Reviewing a minibinder against Kyrpidia Fic

A lone cysteine sits among aromatic side chains and arginines on a largely helical surface of the target, the filamentation induced by cAMP protein Fic from Kyrpidia. The binder is a helical miniprotein of 75 residues.

Target sequence: MKQAELDEWAKELAPELGESPARTRELVQAVYDGLARYNALESFPAETIRTTIRCHLKAFWPRFRTASGPGGRSISR

Starting binder: MSEEIRKALLFIVKNAIRTGLEFMKLFGQELSKEEIQEGVKEVAKDLLGDKVTDEDVEEAIKLVWDEVKKEVYNN

Predicted structure:
């Protein structure tokens, strides 16, 4: 997928993750880069790439976000 | 379960494990193997639905875990 397509799509995805569009775009890039390391993503349909990234972020990002949310976490550690 | 679904499951599971491990490296945070496995089950259910059971996913993880961990931490 082209970078501009990821830019536009990240704005649509951001509300589903509860993150800013800018933060979502960084997360999308992180998953995309990880997938590209092991897969020839240029040959994949764009919808397959978007669905995969969405599923990965919805499953994994919440587990990391609670440790490092924008307002800082709380109190105890 | 059909052979096509089995191949899809293994592909999905390998990539989901890769994401969980890559996120630990990128964000410098540790998740347990069990936490990664729960994320992988969520991805598999989201993509394959009722075509696979939790047992199918757990078996797929066992088959590929060591290989994927080596790929992520040795690349």
């Amino acid at each position: 997928m082209k970078q501009a397509e990821l830019d536009e799509w990240a704005k649509e995805l951001a509300p589903e993750l509860g993150e800013s569009p800018a933060r979502t775009r960084e997360l999308v890039q992180a998953v995309y880069d990880g997938l590209a390391r092991y897969n020839a993503l240029e040959s994949f349909p764009a919808e397959t790439i978007r669905t995969t990234i969405r599923c990965h972020l919805k499953a994994f990002w919440p587990r990391f976000r609670t440790a490092s949310g924008p307002g800082g976490r709380s109190i105890s550690r | 379960m059909s052979e096509e679904i089995r191949k899809a499951l293994l592909f999905i599971v390998k990539n989901a494990i890769r994401t969980g491990l890559e996120f630990m490296k990128l964000f410098g945070q540790e998740l347990s193997k069990e936490e990664i496995q729960e994320g992988v089950k969520e991805v598999a259910k989201d993509l394959l639905g009722d075509k696979v059971t939790d047992e199918d996913v757990e078996e797929a993880i066992k088959l590929v875990w060591d290989e994927v961990k080596k790929e992520v931490y040795n690349n």

All structures and outcomes here are computed predictions, plausible but untested by experiment. Each round makes substitutions in the baseline, the best binder so far, and they carry forward only where stated.

Round 1 changes R to A at position 18 and E to P at position 42, and the design ranks far lower. In the first helix, alanine still touches target Y38. In the second, proline gives up a salt bridge to target R63 and may strain the backbone. Binder T19 also loses its hydrogen bond to target H56. Either substitution could be responsible.

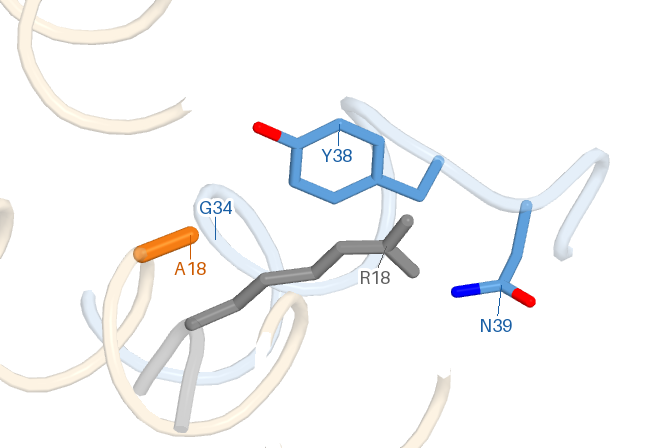
R to A at position 18 beside target G34, Y38 and N39, with the old side chain gray, the new one orange and target residues blue. The close-ups each come from a single predicted structure, whose polar contacts are dashed; some don't hold up in repeat predictions, and the text doesn't count them.

Round 2, F to Q at position 23, is predicted to bind much more weakly. From the first helix, phenylalanine reaches target V31, L57 and F64, while glutamine keeps only F64. A polar amide probably suits this greasy patch poorly.

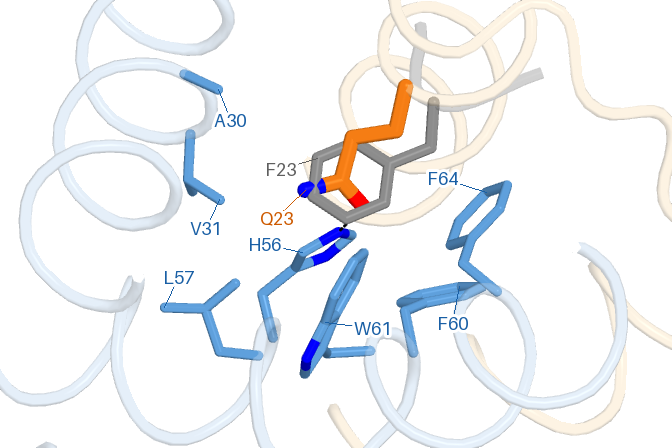
F to Q at position 23, with target V31, L57, F60 and F64.

Round 3 changes R to K at position 18 and ranks far lower. Lysine preserves the charge and the contact with target Y38, yet binder T19 no longer bonds to target H56. Arginine's flat guanidinium group may suit the tyrosine ring better.

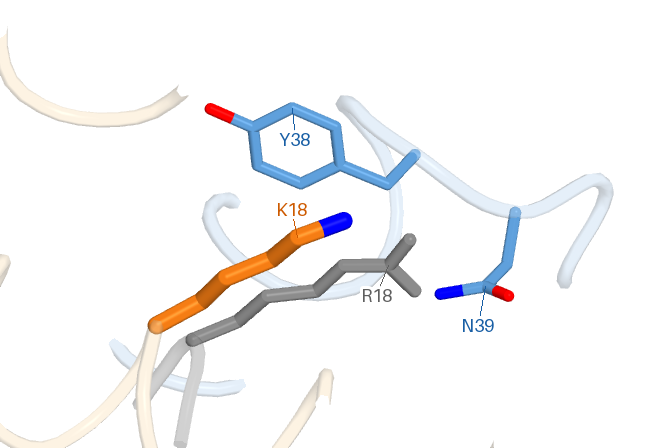
R to K at position 18, with target Y38 and N39.

Round 4 pairs E to L at position 22 with Q to R at position 29, and the ranking is essentially unchanged. Leucine, in the first helix, drops the salt bridge to target R37 and only grazes A30 and G34. Arginine, in the following loop, rests on target F64 as glutamine does. The two effects may be small or may cancel.

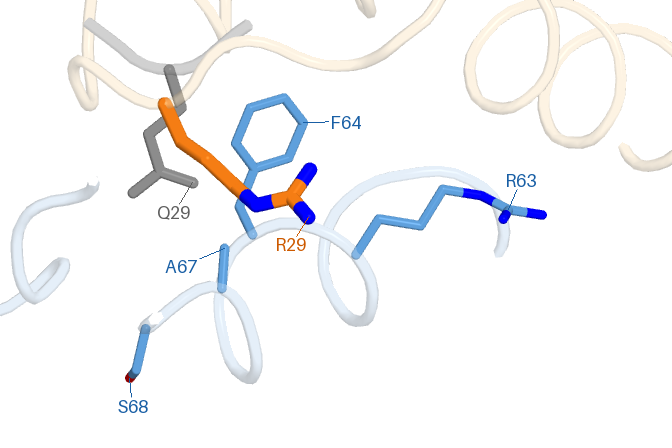
Q to R at position 29, with target R63, F64, A67 and S68.

With Q to V at position 29, round 5 is predicted to bind more tightly. Valine keeps target F64 and adds A67 and S68, suggesting that a compact nonpolar group fits the loop against this helix. Binder F23 gains target A30 and binder I36 gains target F60, although binder F27 and L31 each shed a contact. V29 joins the baseline.

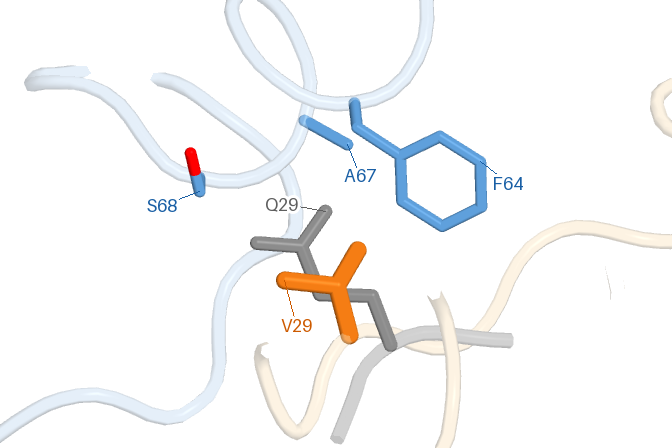
Q to V at position 29, with target F64, A67 and S68.

Round 6, E to W at position 22, ranks lower. In this baseline, glutamate forms a salt bridge with target R37 and a hydrogen bond with Y38. Tryptophan instead lies against target G34 and R37 and bonds to the A30 backbone. That apparently fails to compensate, perhaps because binder T19 also loses its bond to target H56 and its contact with F60.

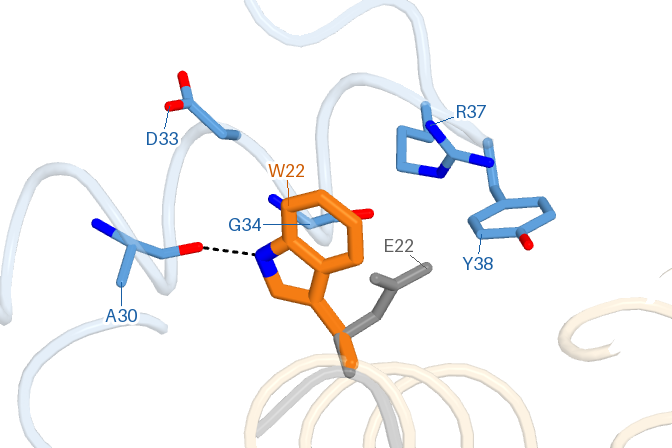
E to W at position 22, with target A30, G34, R37 and Y38.

Round 7 combines N to M at position 15 with E to I at position 71, and predicted binding is much weaker. Methionine, in the first helix, touches target L35 and Y38 but lacks asparagine's hydrogen bond to N39. Isoleucine, in the third, hardly reaches target Y38, where glutamate makes contact. Binder R18 also comes near the like charge of target R37. Any of these could contribute.

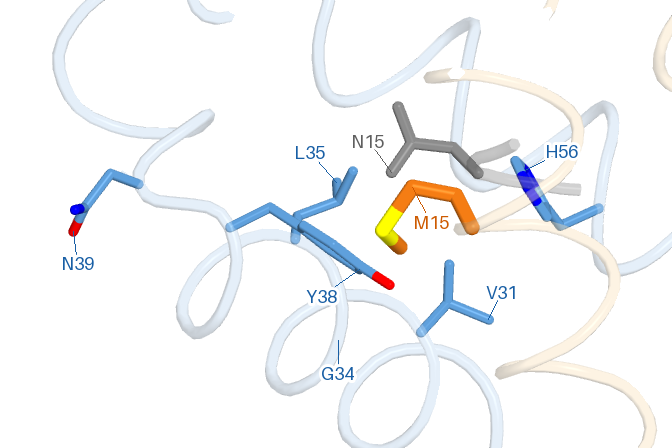
N to M at position 15, with target L35, Y38 and N39.

In round 8, L to M at position 47 and E to L at position 71 together rank far lower. Methionine, in the second helix, keeps the target's cysteine, C55, and adds T52. Leucine largely lets go of target Y38, and binder T19 and E22 lose their hydrogen bonds. Position 71 is a suspect shared with the previous round, though neither isolates it.

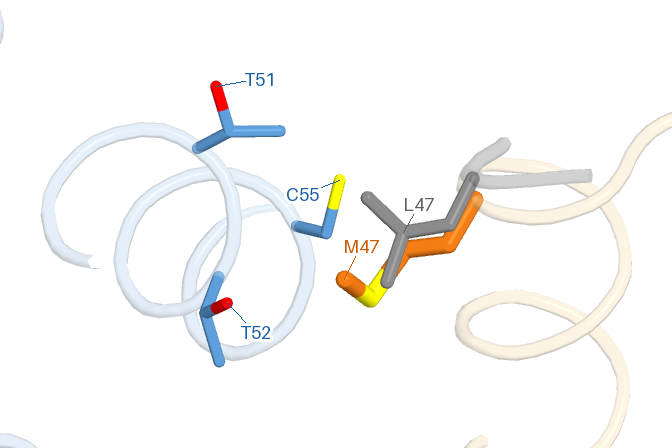
L to M at position 47, with target T51, T52 and C55.

Round 9 changes F to V at position 23 and is predicted to bind far more weakly. Valine only brushes target A30 and V31 and misses L57 and F64. It seems too short to span the patch, so being nonpolar is not enough.

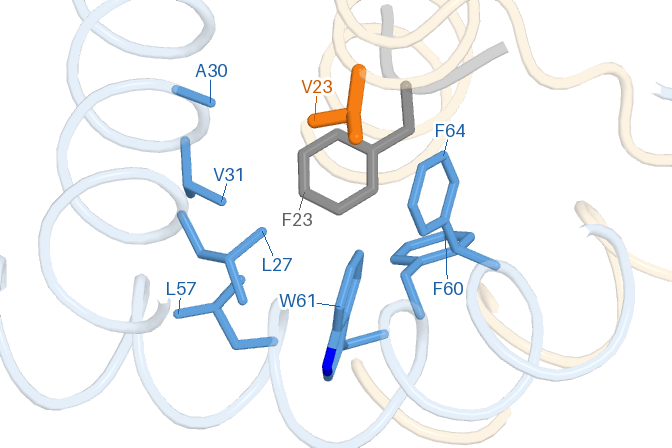
F to V at position 23, with target A30, V31, L57 and F64.

Round 10 makes E to A at position 35 and I to Y at position 36, and ranks much lower. Both lie in the second helix. Alanine's backbone bonds to target R63, which glutamate scarcely meets, and tyrosine takes over the contact with target F60. Binder T19, however, loses that same ring and its bond to target H56, possibly through crowding.

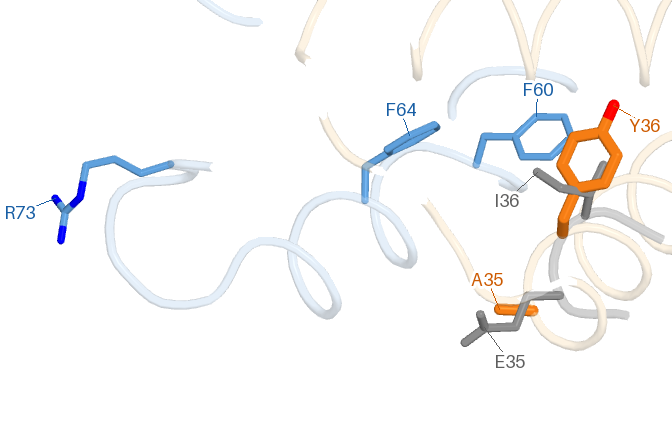
I to Y at position 36 and E to A at position 35, with target F60, F64 and R73.

Round 11, I to W at position 36 alone, ranks far lower. Tryptophan still meets target F60, and binder A16 and F23 now touch it too, while binder T19 suffers the same losses as in round 10. A large ring here probably disturbs the packing around target F60.

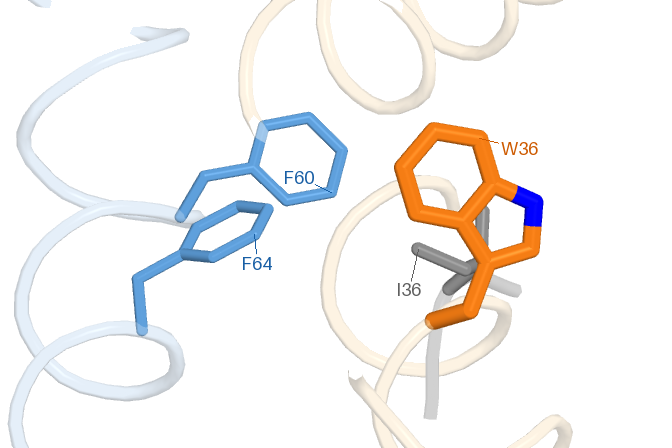
I to W at position 36, with target F60 and F64.

For round 12, D to R at position 46, the prediction is weaker binding. This second-helix position stays on target C55, but arginine also extends to K58. Repulsion between the two positive charges is a likely cost.

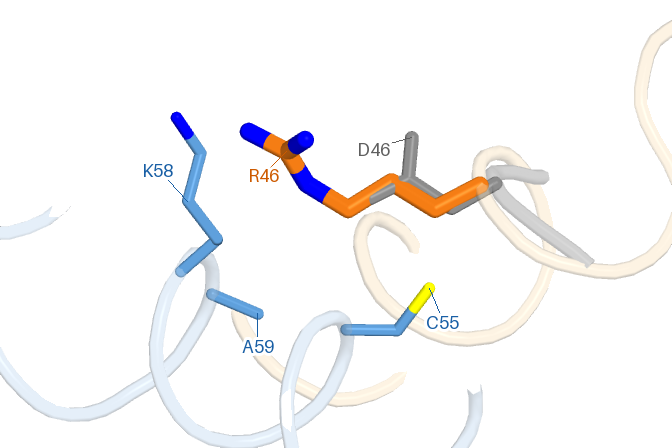
D to R at position 46, with target C55, K58 and A59.

Round 13 brings F to M at position 23 and L to M at position 47, and the pair ranks higher. Binder M23 keeps target F64 and trades A30, V31 and L57 for F60 and W61, plausibly because a long, flexible chain can settle among the rings. Binder T19 and L26 pick up target V31 and A30, respectively. Binder M47 touches target C55 just as leucine does. The contacts change more around position 23, but the credit cannot be divided, and both methionines enter the baseline.

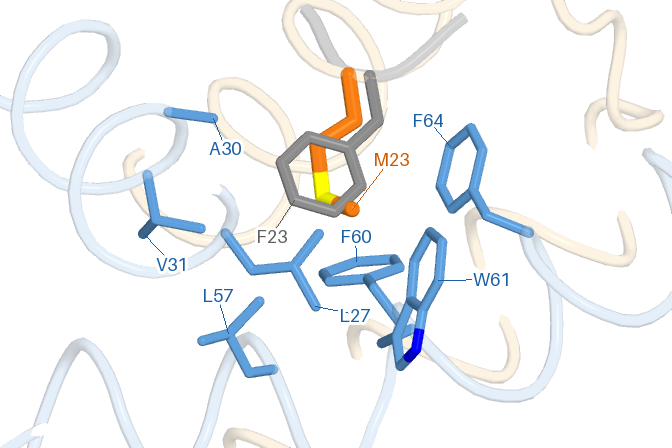
F to M at position 23, with target V31, L57, F60, W61 and F64.

Round 14 changes R to I at position 18 and E to Q at position 42, and is predicted to bind more weakly. Isoleucine stays on target Y38, though binder E71 leaves it. Glutamine touches target A59 but reduces the salt bridge with R63 to a hydrogen bond. The loss may come from either site.

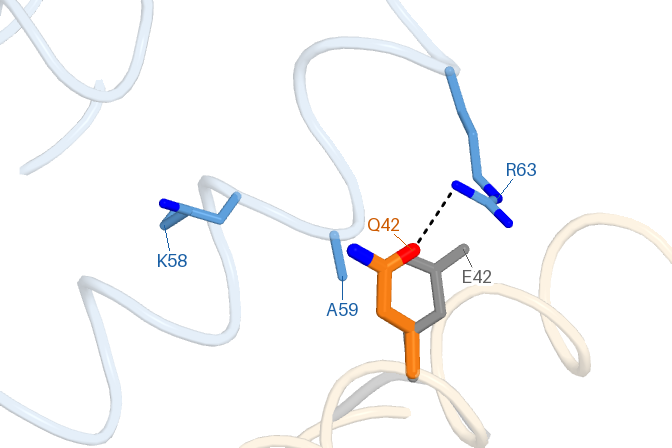
E to Q at position 42, with target K58, A59 and R63.

With N to V at position 15, round 15 ranks far lower. Valine contacts target L35, Y38 and H56, but its side chain cannot hydrogen bond to N39. The polar links of binder T19 and E22 also vanish, suggesting that asparagine supports a network that extra packing cannot replace.

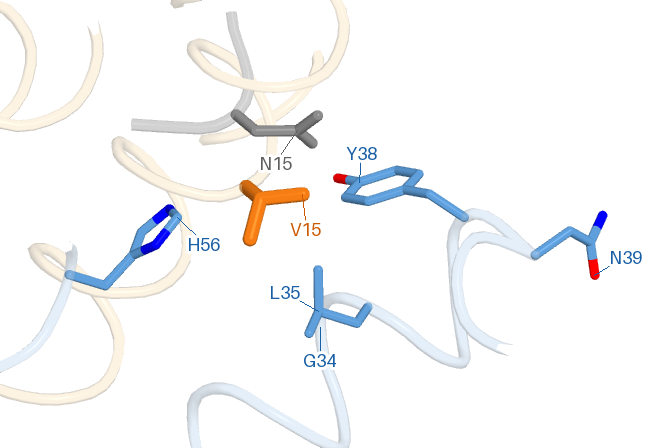
N to V at position 15, with target L35, Y38, N39 and H56.

Round 16, F to K at position 11, ranks lower. Phenylalanine in the first helix lies against target F44, whereas lysine finds no lasting partner. A new salt bridge from binder E35 to target R73 apparently does not make up for the aromatic contact.

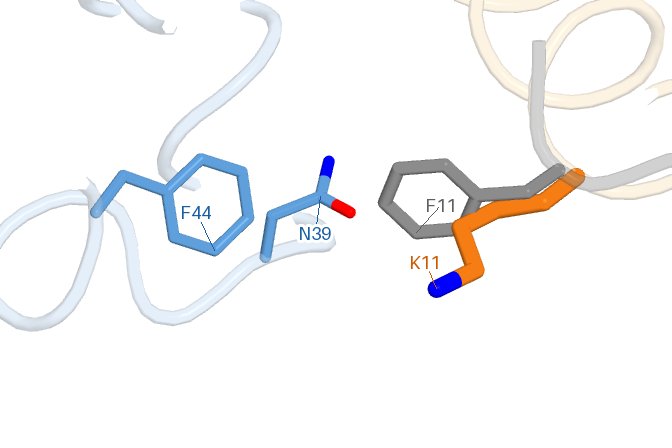
F to K at position 11, with target N39 and F44.

Round 17 combines L to Q at position 26 with E to F at position 71, and predicted binding is much weaker. The two positions still touch target A30 and Y38, respectively, so their own contacts do not explain the result. Binder T19 again loses its bond to target H56 and its contact with F60.

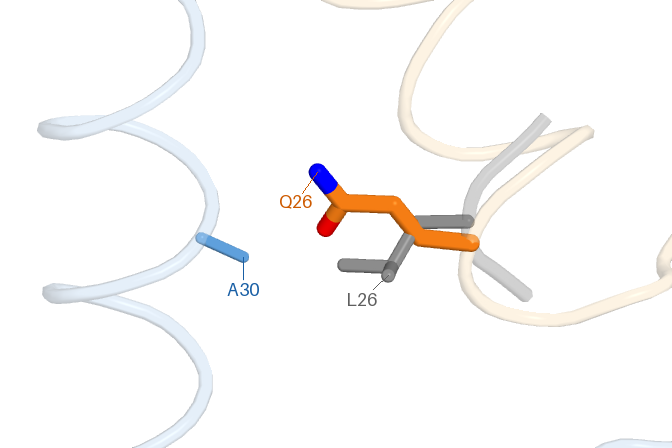
L to Q at position 26, with target A30.

The best design is that of round 13, carrying M23, V29 and M47. It ranks far higher than the start, and its interface is predicted with confidence.

Final binder: MSEEIRKALLFIVKNAIRTGLEMMKLFGVELSKEEIQEGVKEVAKDMLGDKVTDEDVEEAIKLVWDEVKKEVYNN

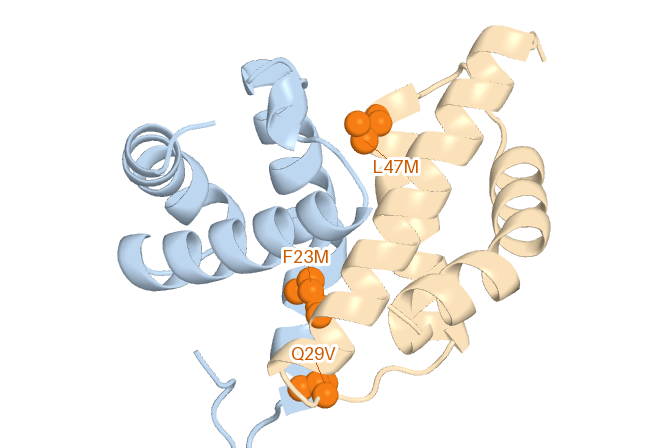
The final complex, with the target pale blue, the binder pale orange and side chains that differ from the start as orange spheres.

The predictions favor a binder that covers target F60, W61 and F64 with well-sized nonpolar groups: a long side chain at position 23, best as methionine alongside M47, a compact valine at 29 and isoleucine at 36. They also favor phenylalanine at 11 against target F44 and arginine at 18 against target Y38.

The preferred polar links join binder N15 to target N39, binder T19 to target H56 and, less certainly, binder E22 and E42 to target R37 and R63. Position 19 is never substituted, but its hydrogen bond disappears in every lower-ranking round except round 14, so it seems worth preserving.

The predictions argue against glutamine or valine at 23, large rings at 22 or 36, nonpolar residues at 15, and positive charge at 11 or 46. Glutamate remains the safer choice at 71, although its hydrophobic replacements are tried only alongside other substitutions.